A lysine on a helix, with two more lysines close by, marks the site on our target, dTDP-4-dehydrorhamnose 3,5-epimerase. The site also includes a loop bearing a tyrosine and a proline.

Target sequence: MKIESAPLQPVKLIKPTPFKDMRGEFVEMYREHMFREAGIHVDYVQDNISTSRKNTIRGLHYQLPPSSQVKLVMVPHGEILDIAVDMRANSSTFGEHFSTVLSAENRHMLYIPTGFAHGFAVLSDEATVYYKCSDYYNPELERGVRWDDPELDISWNISDPILSKKDLKLPLLKNLAEKDLF

Starting minibinder, 69 residues: GLEEYERDQARLQELVAQVEAAVEAGDKDRAEDAFKRAARSPMMTEEEYEYLFDLAEDKFEGEGFDPSV

The predicted pose of the binder on its target:
């Protein structure tokens, strides 16, 4: 397993090493000790799974203190473009994003620290996304930013995106108040 | 324990039913109030929130339904 810093720090890319034999493939996706040695000291308390069709976009979501979330994102089936956005108001990288392909084929995972918004687009005909959270869902603290925000300038590589009504009503970055940021 | 869990689940389901009843009645202000109270439950899941949000949006689209604060 290789744990790498992404260009957008402290986002991390995790690359497991699958073992293959005549039965198929085996890979450890999460081993707490290895993550701790890499400086990831997280107690995950909630795991989520979704299955979505091609061109689905979910996000961009974050959760404010005191229930901020770390996310560890993996794709047991299909392929997604996974996105992390820096929502820390005083960060030198505020409003910058990191994008990467997560798939069942590559087994890559994205570590998204607190202070970052998360979203993804489904690139395959169907994708299953599994992620671990460091705190429980709290709708009073949940915030978001619009997927197509012109200042974020995210290249989703999707034609005819499919979003929930809630995600389509998310604000533009310029309309977020200081109380709605990290 | 399990008694606290069952009590908190029962309270959430009562609040969900209040949102559903207010939406069915076309009472936007009552639906907003009930929705905000449901959202404060420690048992509120993301999928239940999305269900209630879609239910209210389908009924009150363009009427200024605001489940936030």
């Amino acid at each position: 397993m290789k744990i790498e810093s992404a260009p957008l720090q402290p986002v991390k890319l995790i690359k497991p090493t699958p073992f293959k034999d005549m039965r198929g493939e085996f890979v450890e996706m999460y081993r707490e000790h290895m993550f701790r040695e890499a400086g990831i000291h997280v107690d995950y308390v909630q795991d989520n799974i979704s299955t979505s069709r091609k061109n689905t976009i979910r996000g961009l979501h974050y959760q404010l203190p005191p229930s901020s979330q770390v996310k560890l994102v993996m794709v047991p089936h299909g392929e997604i473009l996974d996105i992390a956005v820096d929502m820390r108001a005083n960060s030198s990288t505020f409003g910058e994003h990191f994008s990467t392909v997560l798939s069942a084929e590559n087994r890559h995972m994205l570590y998204i620290p607190t202070g970052f918004a998360h979203g993804f687009a489904v690139l395959s005909d169907e994708a299953t996304v599994y992620y671990k959270c460091s705190d429980y869902y709290n709708p009073e603290l949940e915030r978001g930013v619009r997927w197509d925000d012109p200042e974020l300038d995210i290249s989703w590589n999707i034609s005819d995106p499919i979003l929930s009504k809630k995600d389509l009503k998310l604000p533009l970055l310029k309309n977020l108040a200081e109380k709605d940021l990290f | 324990g399990l008694e606290e869990y069952e009590r908190d689940q029962a309270r959430l389901q009562e609040l969900v039913a209040q949102v559903e009843a207010a939406v069915e009645a076309g009472d936007k202000d009552r639906a907003e109030d009930a929705f905000k109270r449901a959202a404060r439950s420690p048992m509120m899941t993301e999928e239940e929130y999305e269900y209630l949000f879609d239910l209210a949006e389908d009924k009150f689209e363009g009427e200024g339904f605001d489940p936030s604060v």

All structures and binding changes here are computed predictions, not observations. Each mutant is compared with the template, the best design so far, and substitutions are always in the binder.

## Mutant 1: position 57

Q: Binder Glu57, on helix 3, forms a salt bridge with target Lys169. What does p.Glu57Ala do?

A: Predicted binding is about the same, so the template stays. Alanine rests against target Lys165, and binder Glu50 and Asp54 pick up contacts with target Ser164, perhaps offsetting the missing bridge.

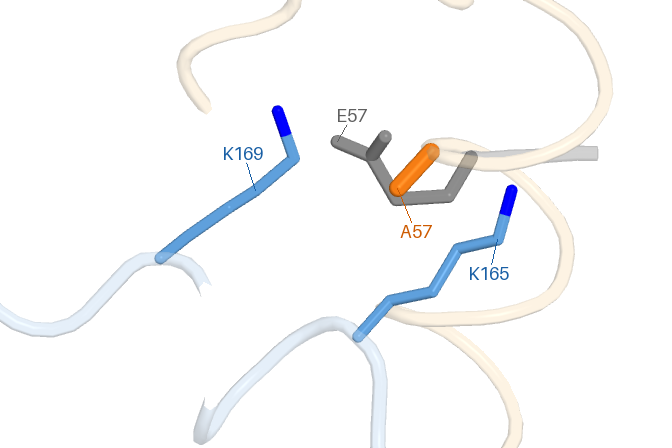
The p.Glu57Ala substitution, with the old side chain gray, the new one orange, and target Lys165 and Lys169 blue. Throughout, dashed lines are the polar contacts of just the one model drawn; the discussion ignores those that don't recur across predictions.

## Mutant 2: position 54

Q: Binder Asp54, on helix 3, only grazes target Lys165. How does p.Asp54Tyr fare?

A: It is expected to hurt and is dropped. The mutant has no reliable modelled placement, but a bulky neutral ring may suit this lysine-rich spot less than a small acid.

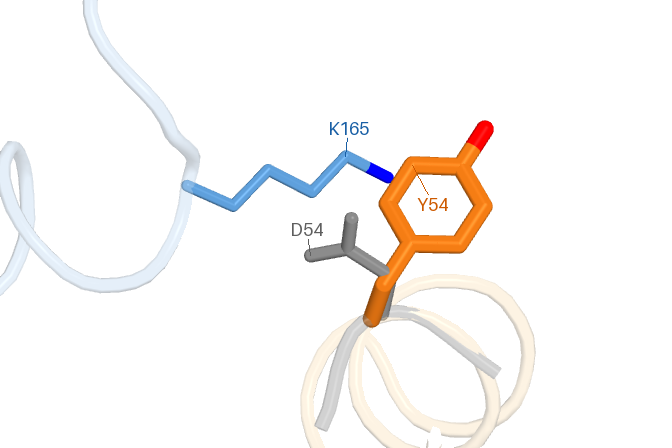
The p.Asp54Tyr substitution beside target Lys165.

## Mutant 3: positions 46 and 58

Q: On binder helix 3, Glu46 lies against target Tyr137, near the like-charged Glu142, while binder Asp58 pairs with target Lys165. What follows from p.Glu46Asp with p.Asp58Asn?

A: A predicted loss, and neither is kept. The binding geometry is uncertain; shorter reach at 46, lost charge at 58, or both could be responsible.

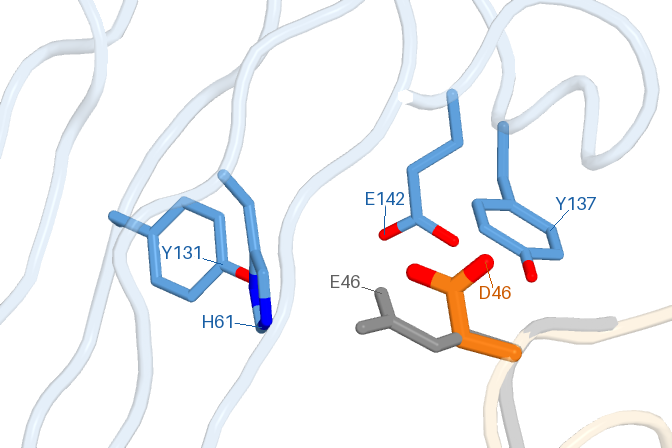
The p.Glu46Asp substitution, overlaid on the template's pose, with target His61, Tyr131, Tyr137 and Glu142.

## Mutant 4: position 53

Q: Binder Phe53, midway along helix 3, leans on target Lys165 and Lys166. Does p.Phe53Trp matter?

A: The prediction hardly moves, and phenylalanine stays. Tryptophan touches both lysines and also target Lys169. Either ring probably offers enough surface for their hydrocarbon stems.

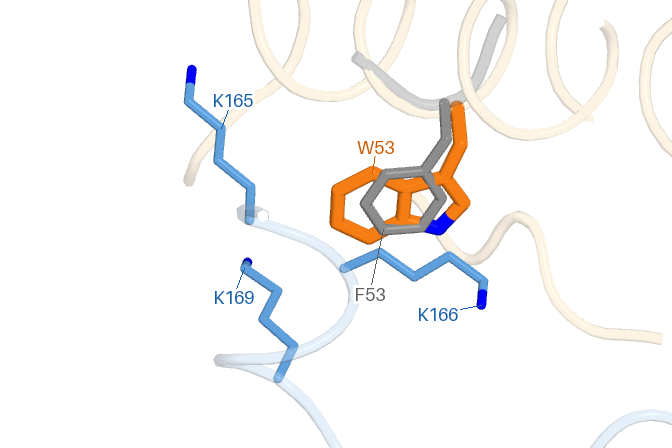
The p.Phe53Trp substitution among target Lys165, Lys166 and Lys169.

## Mutant 5: position 53

Q: What if p.Phe53Asn puts a small amide in place of that ring against target Lys165 and Lys166?

A: This is expected to hurt, so the template stands. No dependable structure emerges, but asparagine is plausibly too short and polar to cover the lysine stems.

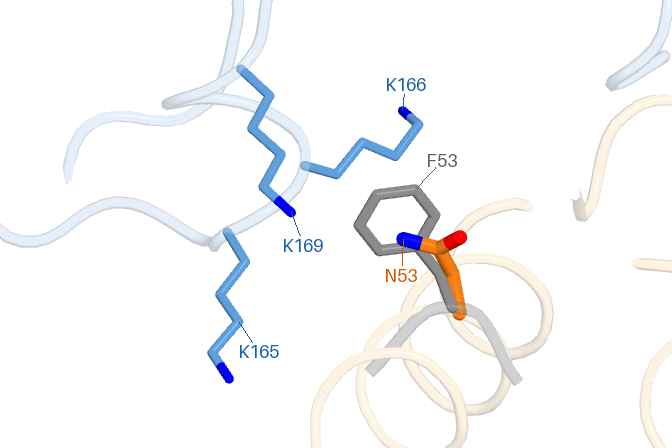
The p.Phe53Asn substitution with target Lys165, Lys166 and Lys169.

## Mutant 6: positions 4 and 49

Q: Binder Glu4, on helix 1, has no lasting target contact, while Tyr49, on helix 3, nestles against target Tyr137, Pro139 and Lys166. What do p.Glu4Gln and p.Tyr49Phe do together?

A: They bring a large predicted gain and form the new template. Gln4 stays off the interface, and Phe49 keeps the same partners. Binder Met44 now meets target Tyr137, and binder Glu46 hydrogen-bonds to target His61 and Tyr131. Binder Arg40 loses its bridge to target Glu140, and binder Phe53 leaves target Lys165. Removing the hydroxyl may let the ring settle better, though neither substitution is tested alone.

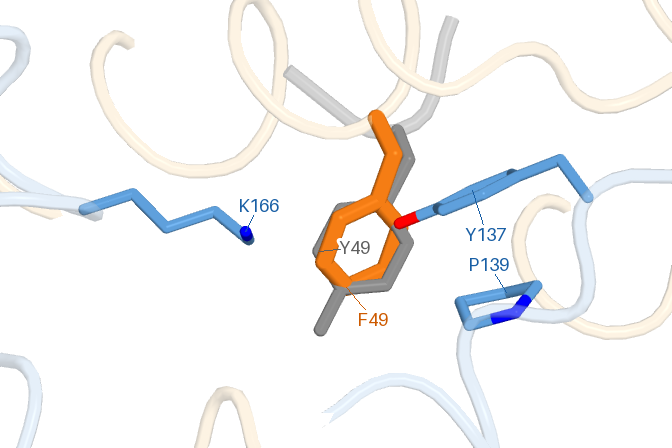
The p.Tyr49Phe substitution against target Tyr137, Pro139 and Lys166.

## Mutant 7: positions 47 and 53

Q: Binder Glu47, on helix 3, forms a salt bridge with target Arg58, and binder Phe53 now covers target Lys166 and Lys169. What comes of p.Glu47Arg with p.Phe53Met?

A: The predicted loss is large, and both are discarded. With no trustworthy placement, repulsion from target Arg58 and removal of the ring are both possible causes.

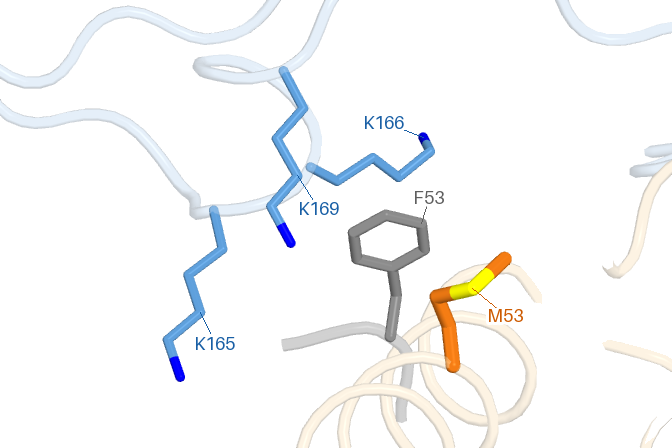
The p.Phe53Met substitution near target Lys165, Lys166 and Lys169.

## Mutant 8: position 57

Q: Binder Glu57 touches target Lys165 and bridges to Lys169. How does p.Glu57Met compare?

A: On this template it is expected to hurt greatly and is not kept. Methionine touches target Lys169 without pairing charges. Binder Arg40 regains its bridge, but binder Met44, Glu50 and Asp54 lose contacts with target Tyr137, Arg58 and Ser164, respectively, suggesting a shift across the interface.

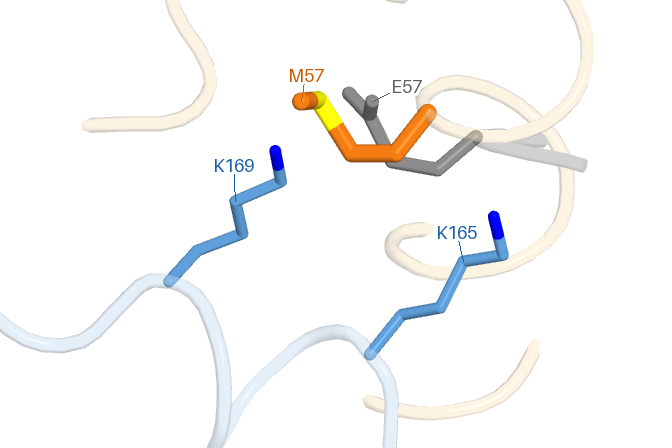
The p.Glu57Met substitution beside target Lys165 and Lys169.

## Mutant 9: position 48

Q: Binder Glu48, on helix 3, makes no consistent contact with the target. Does p.Glu48Ile matter?

A: It is expected to help and joins the template. Isoleucine has no steady target partner either, and binder Glu46 loses its hydrogen bond to target Tyr131, so the contacts do not explain the result. Less crowding of negative charge on the helix is one possibility.

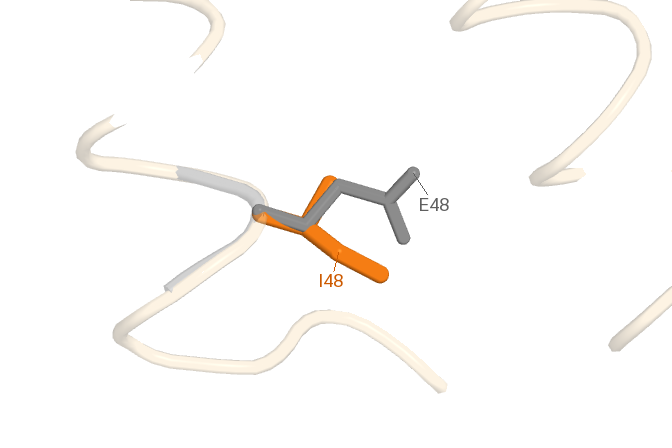
The p.Glu48Ile substitution, with no target residue near enough to draw.

## Mutant 10: position 54

Q: Binder Asp54 now sits against target Ser164 and Lys165 and hydrogen-bonds to the backbone of Lys165 and Lys166. What does p.Asp54Pro do?

A: A large predicted loss rules it out. Its placement is unresolved, but proline cannot make those side-chain hydrogen bonds and probably distorts helix 3.

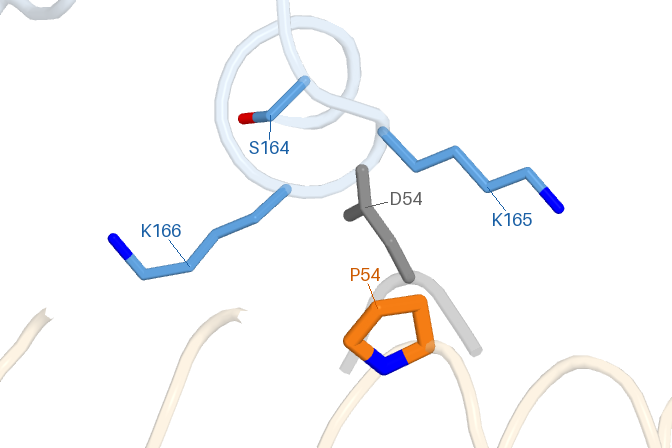
The p.Asp54Pro substitution with target Ser164, Lys165 and Lys166.

## Mutant 11: position 46

Q: Binder Glu46 hydrogen-bonds to target His61, touches Tyr137 and lies near Glu142. How does p.Glu46His fare?

A: Predicted binding is essentially level, so glutamate remains. Histidine contacts target His61 and Tyr137 and hydrogen-bonds to Glu142, apparently an even trade of polar partners.

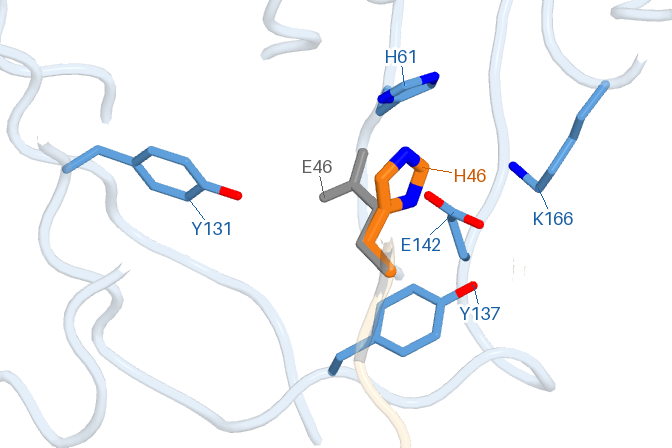
The p.Glu46His substitution amid target His61, Tyr131, Tyr137, Glu142 and Lys166.

## Mutant 12: positions 47 and 54

Q: Binder Glu47 now just brushes target Tyr131, while binder Asp54 holds the backbone of target Lys165 and Lys166. What follows from p.Glu47Pro with p.Asp54Glu?

A: The pair is expected to hurt badly and is dropped. Pro47 has no stable target contact, and Glu54 keeps the backbone bond to Lys165 only. Binder Glu50 loses its bridge to target Arg58 and its packing against Ser164 and Lys166. Proline may disturb the helix, or the longer acid may fit poorly; their effects are not separated.

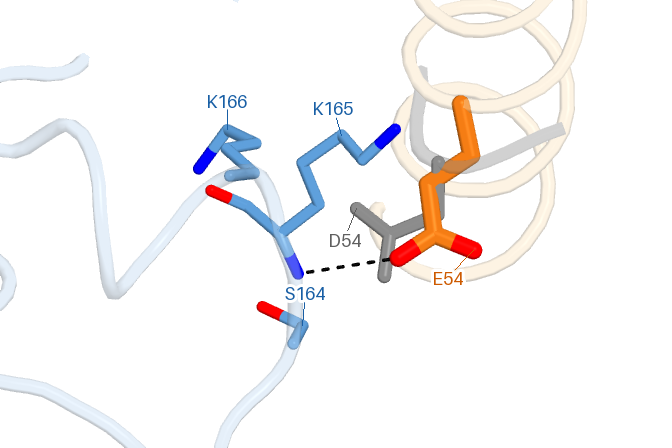
The p.Asp54Glu substitution beside target Ser164, Lys165 and Lys166.

## Mutant 13: position 57

Q: In the template carrying Ile48, binder Glu57 rests on and bridges to target Lys169. What does p.Glu57Met do here?

A: It gives a predicted gain and is carried forward. Methionine stays against target Lys169, which gains a salt bridge from binder Glu61, possibly replacing the lost pairing. Only position 48 distinguishes this from mutant 8, so the prediction evidently depends on background.

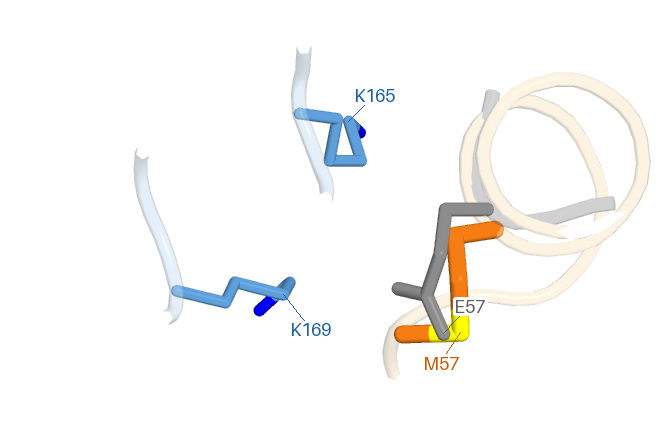
The p.Glu57Met substitution with target Lys165 and Lys169.

## Mutant 14: positions 46 and 61

Q: Binder Glu46 hydrogen-bonds to target His61 and Tyr131 and touches Tyr137, while binder Glu61, in a loop, bridges to target Lys165 and Lys169. What comes of p.Glu46Trp with p.Glu61Gln?

A: A steep predicted loss leaves the template unchanged. Tryptophan presses against target Arg58, His61 and Tyr137 without the hydrogen bonds, and glutamine scarcely reaches the lysines. Either set of lost polar contacts could account for it.

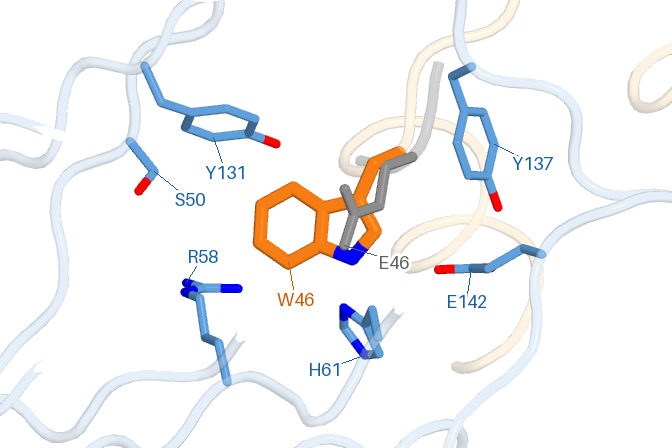
The p.Glu46Trp substitution among target Ser50, Arg58, His61, Tyr131, Tyr137 and Glu142.

## Mutant 15: position 53

Q: Binder Phe53 lies across target Lys166 and Lys169. How does an acid, p.Phe53Glu, fare beside them?

A: It is expected to hurt severely and is set aside. Glutamate touches only Lys166 and forms no salt bridge. Binder Asp58 gains packing against target Lys165, but binder Met44 leaves target Pro139, and binder Glu61 loses its bridge to target Lys169. Nonpolar surface seems to matter more here than opposite charge.

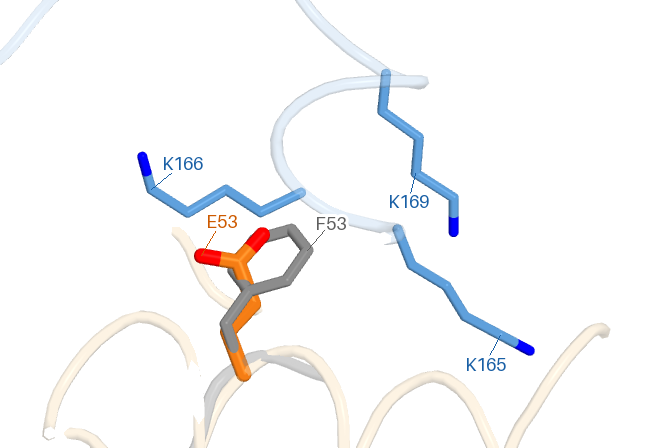
The p.Phe53Glu substitution near target Lys165, Lys166 and Lys169.

## Mutant 16: position 40

Q: Binder Arg40, on helix 2, now only skims target Glu140. Does p.Arg40Met matter?

A: The result is a predicted loss, so arginine stays. Methionine finds no regular target partner. Such faint contacts explain little, though longer-range attraction to Glu140 may be lost.

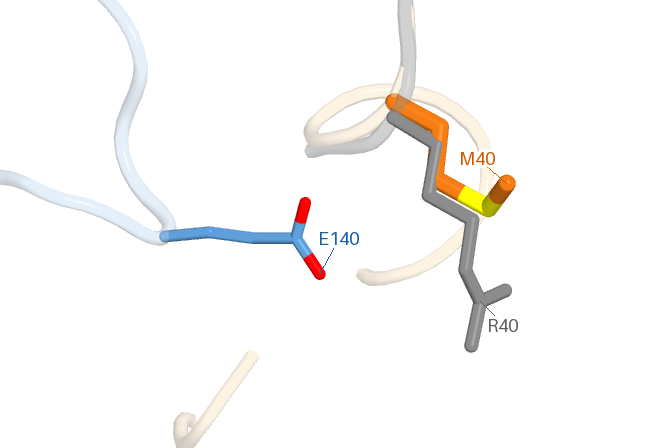
The p.Arg40Met substitution beside target Glu140.

## What the target wants

The best design is mutant 13, carrying p.Glu4Gln, p.Glu48Ile, p.Tyr49Phe and p.Glu57Met. It shows a large predicted gain over the start, with a confidently modelled interface.

Final sequence: GLEQYERDQARLQELVAQVEAAVEAGDKDRAEDAFKRAARSPMMTEEIFEYLFDLAMDKFEGEGFDPSV

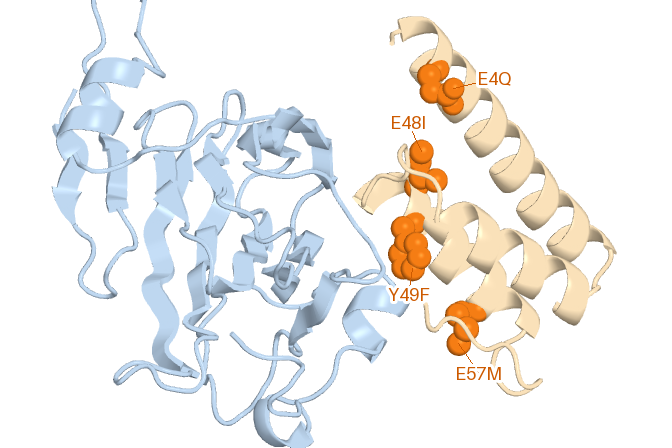
The final complex, with the target pale blue, the binder pale orange, and side chains differing from the start as orange spheres.

The predictions favor a binder helix that combines nonpolar packing with well-placed acids. Binder Phe49 meets target Tyr137, Pro139 and Lys166, with binder Met44 alongside. Position 53 suits an aromatic ring over the target lysines. Methionine at 57 is favored only in the background with Ile48.

Among the polar positions, binder Asp54 supplies a short acid for the backbone of target Lys165 and Lys166. Binder Glu50 engages target Arg58 and Ser164, while binder Asp58 and Glu61 pair with the target's helical lysines. Position 46 accepts glutamate or histidine as a hydrogen-bonding partner, and position 40 prefers arginine to methionine.

The predictions argue against asparagine or glutamate at 53 and tyrosine or proline at 54, and against assuming that a substitution behaves alike in every template.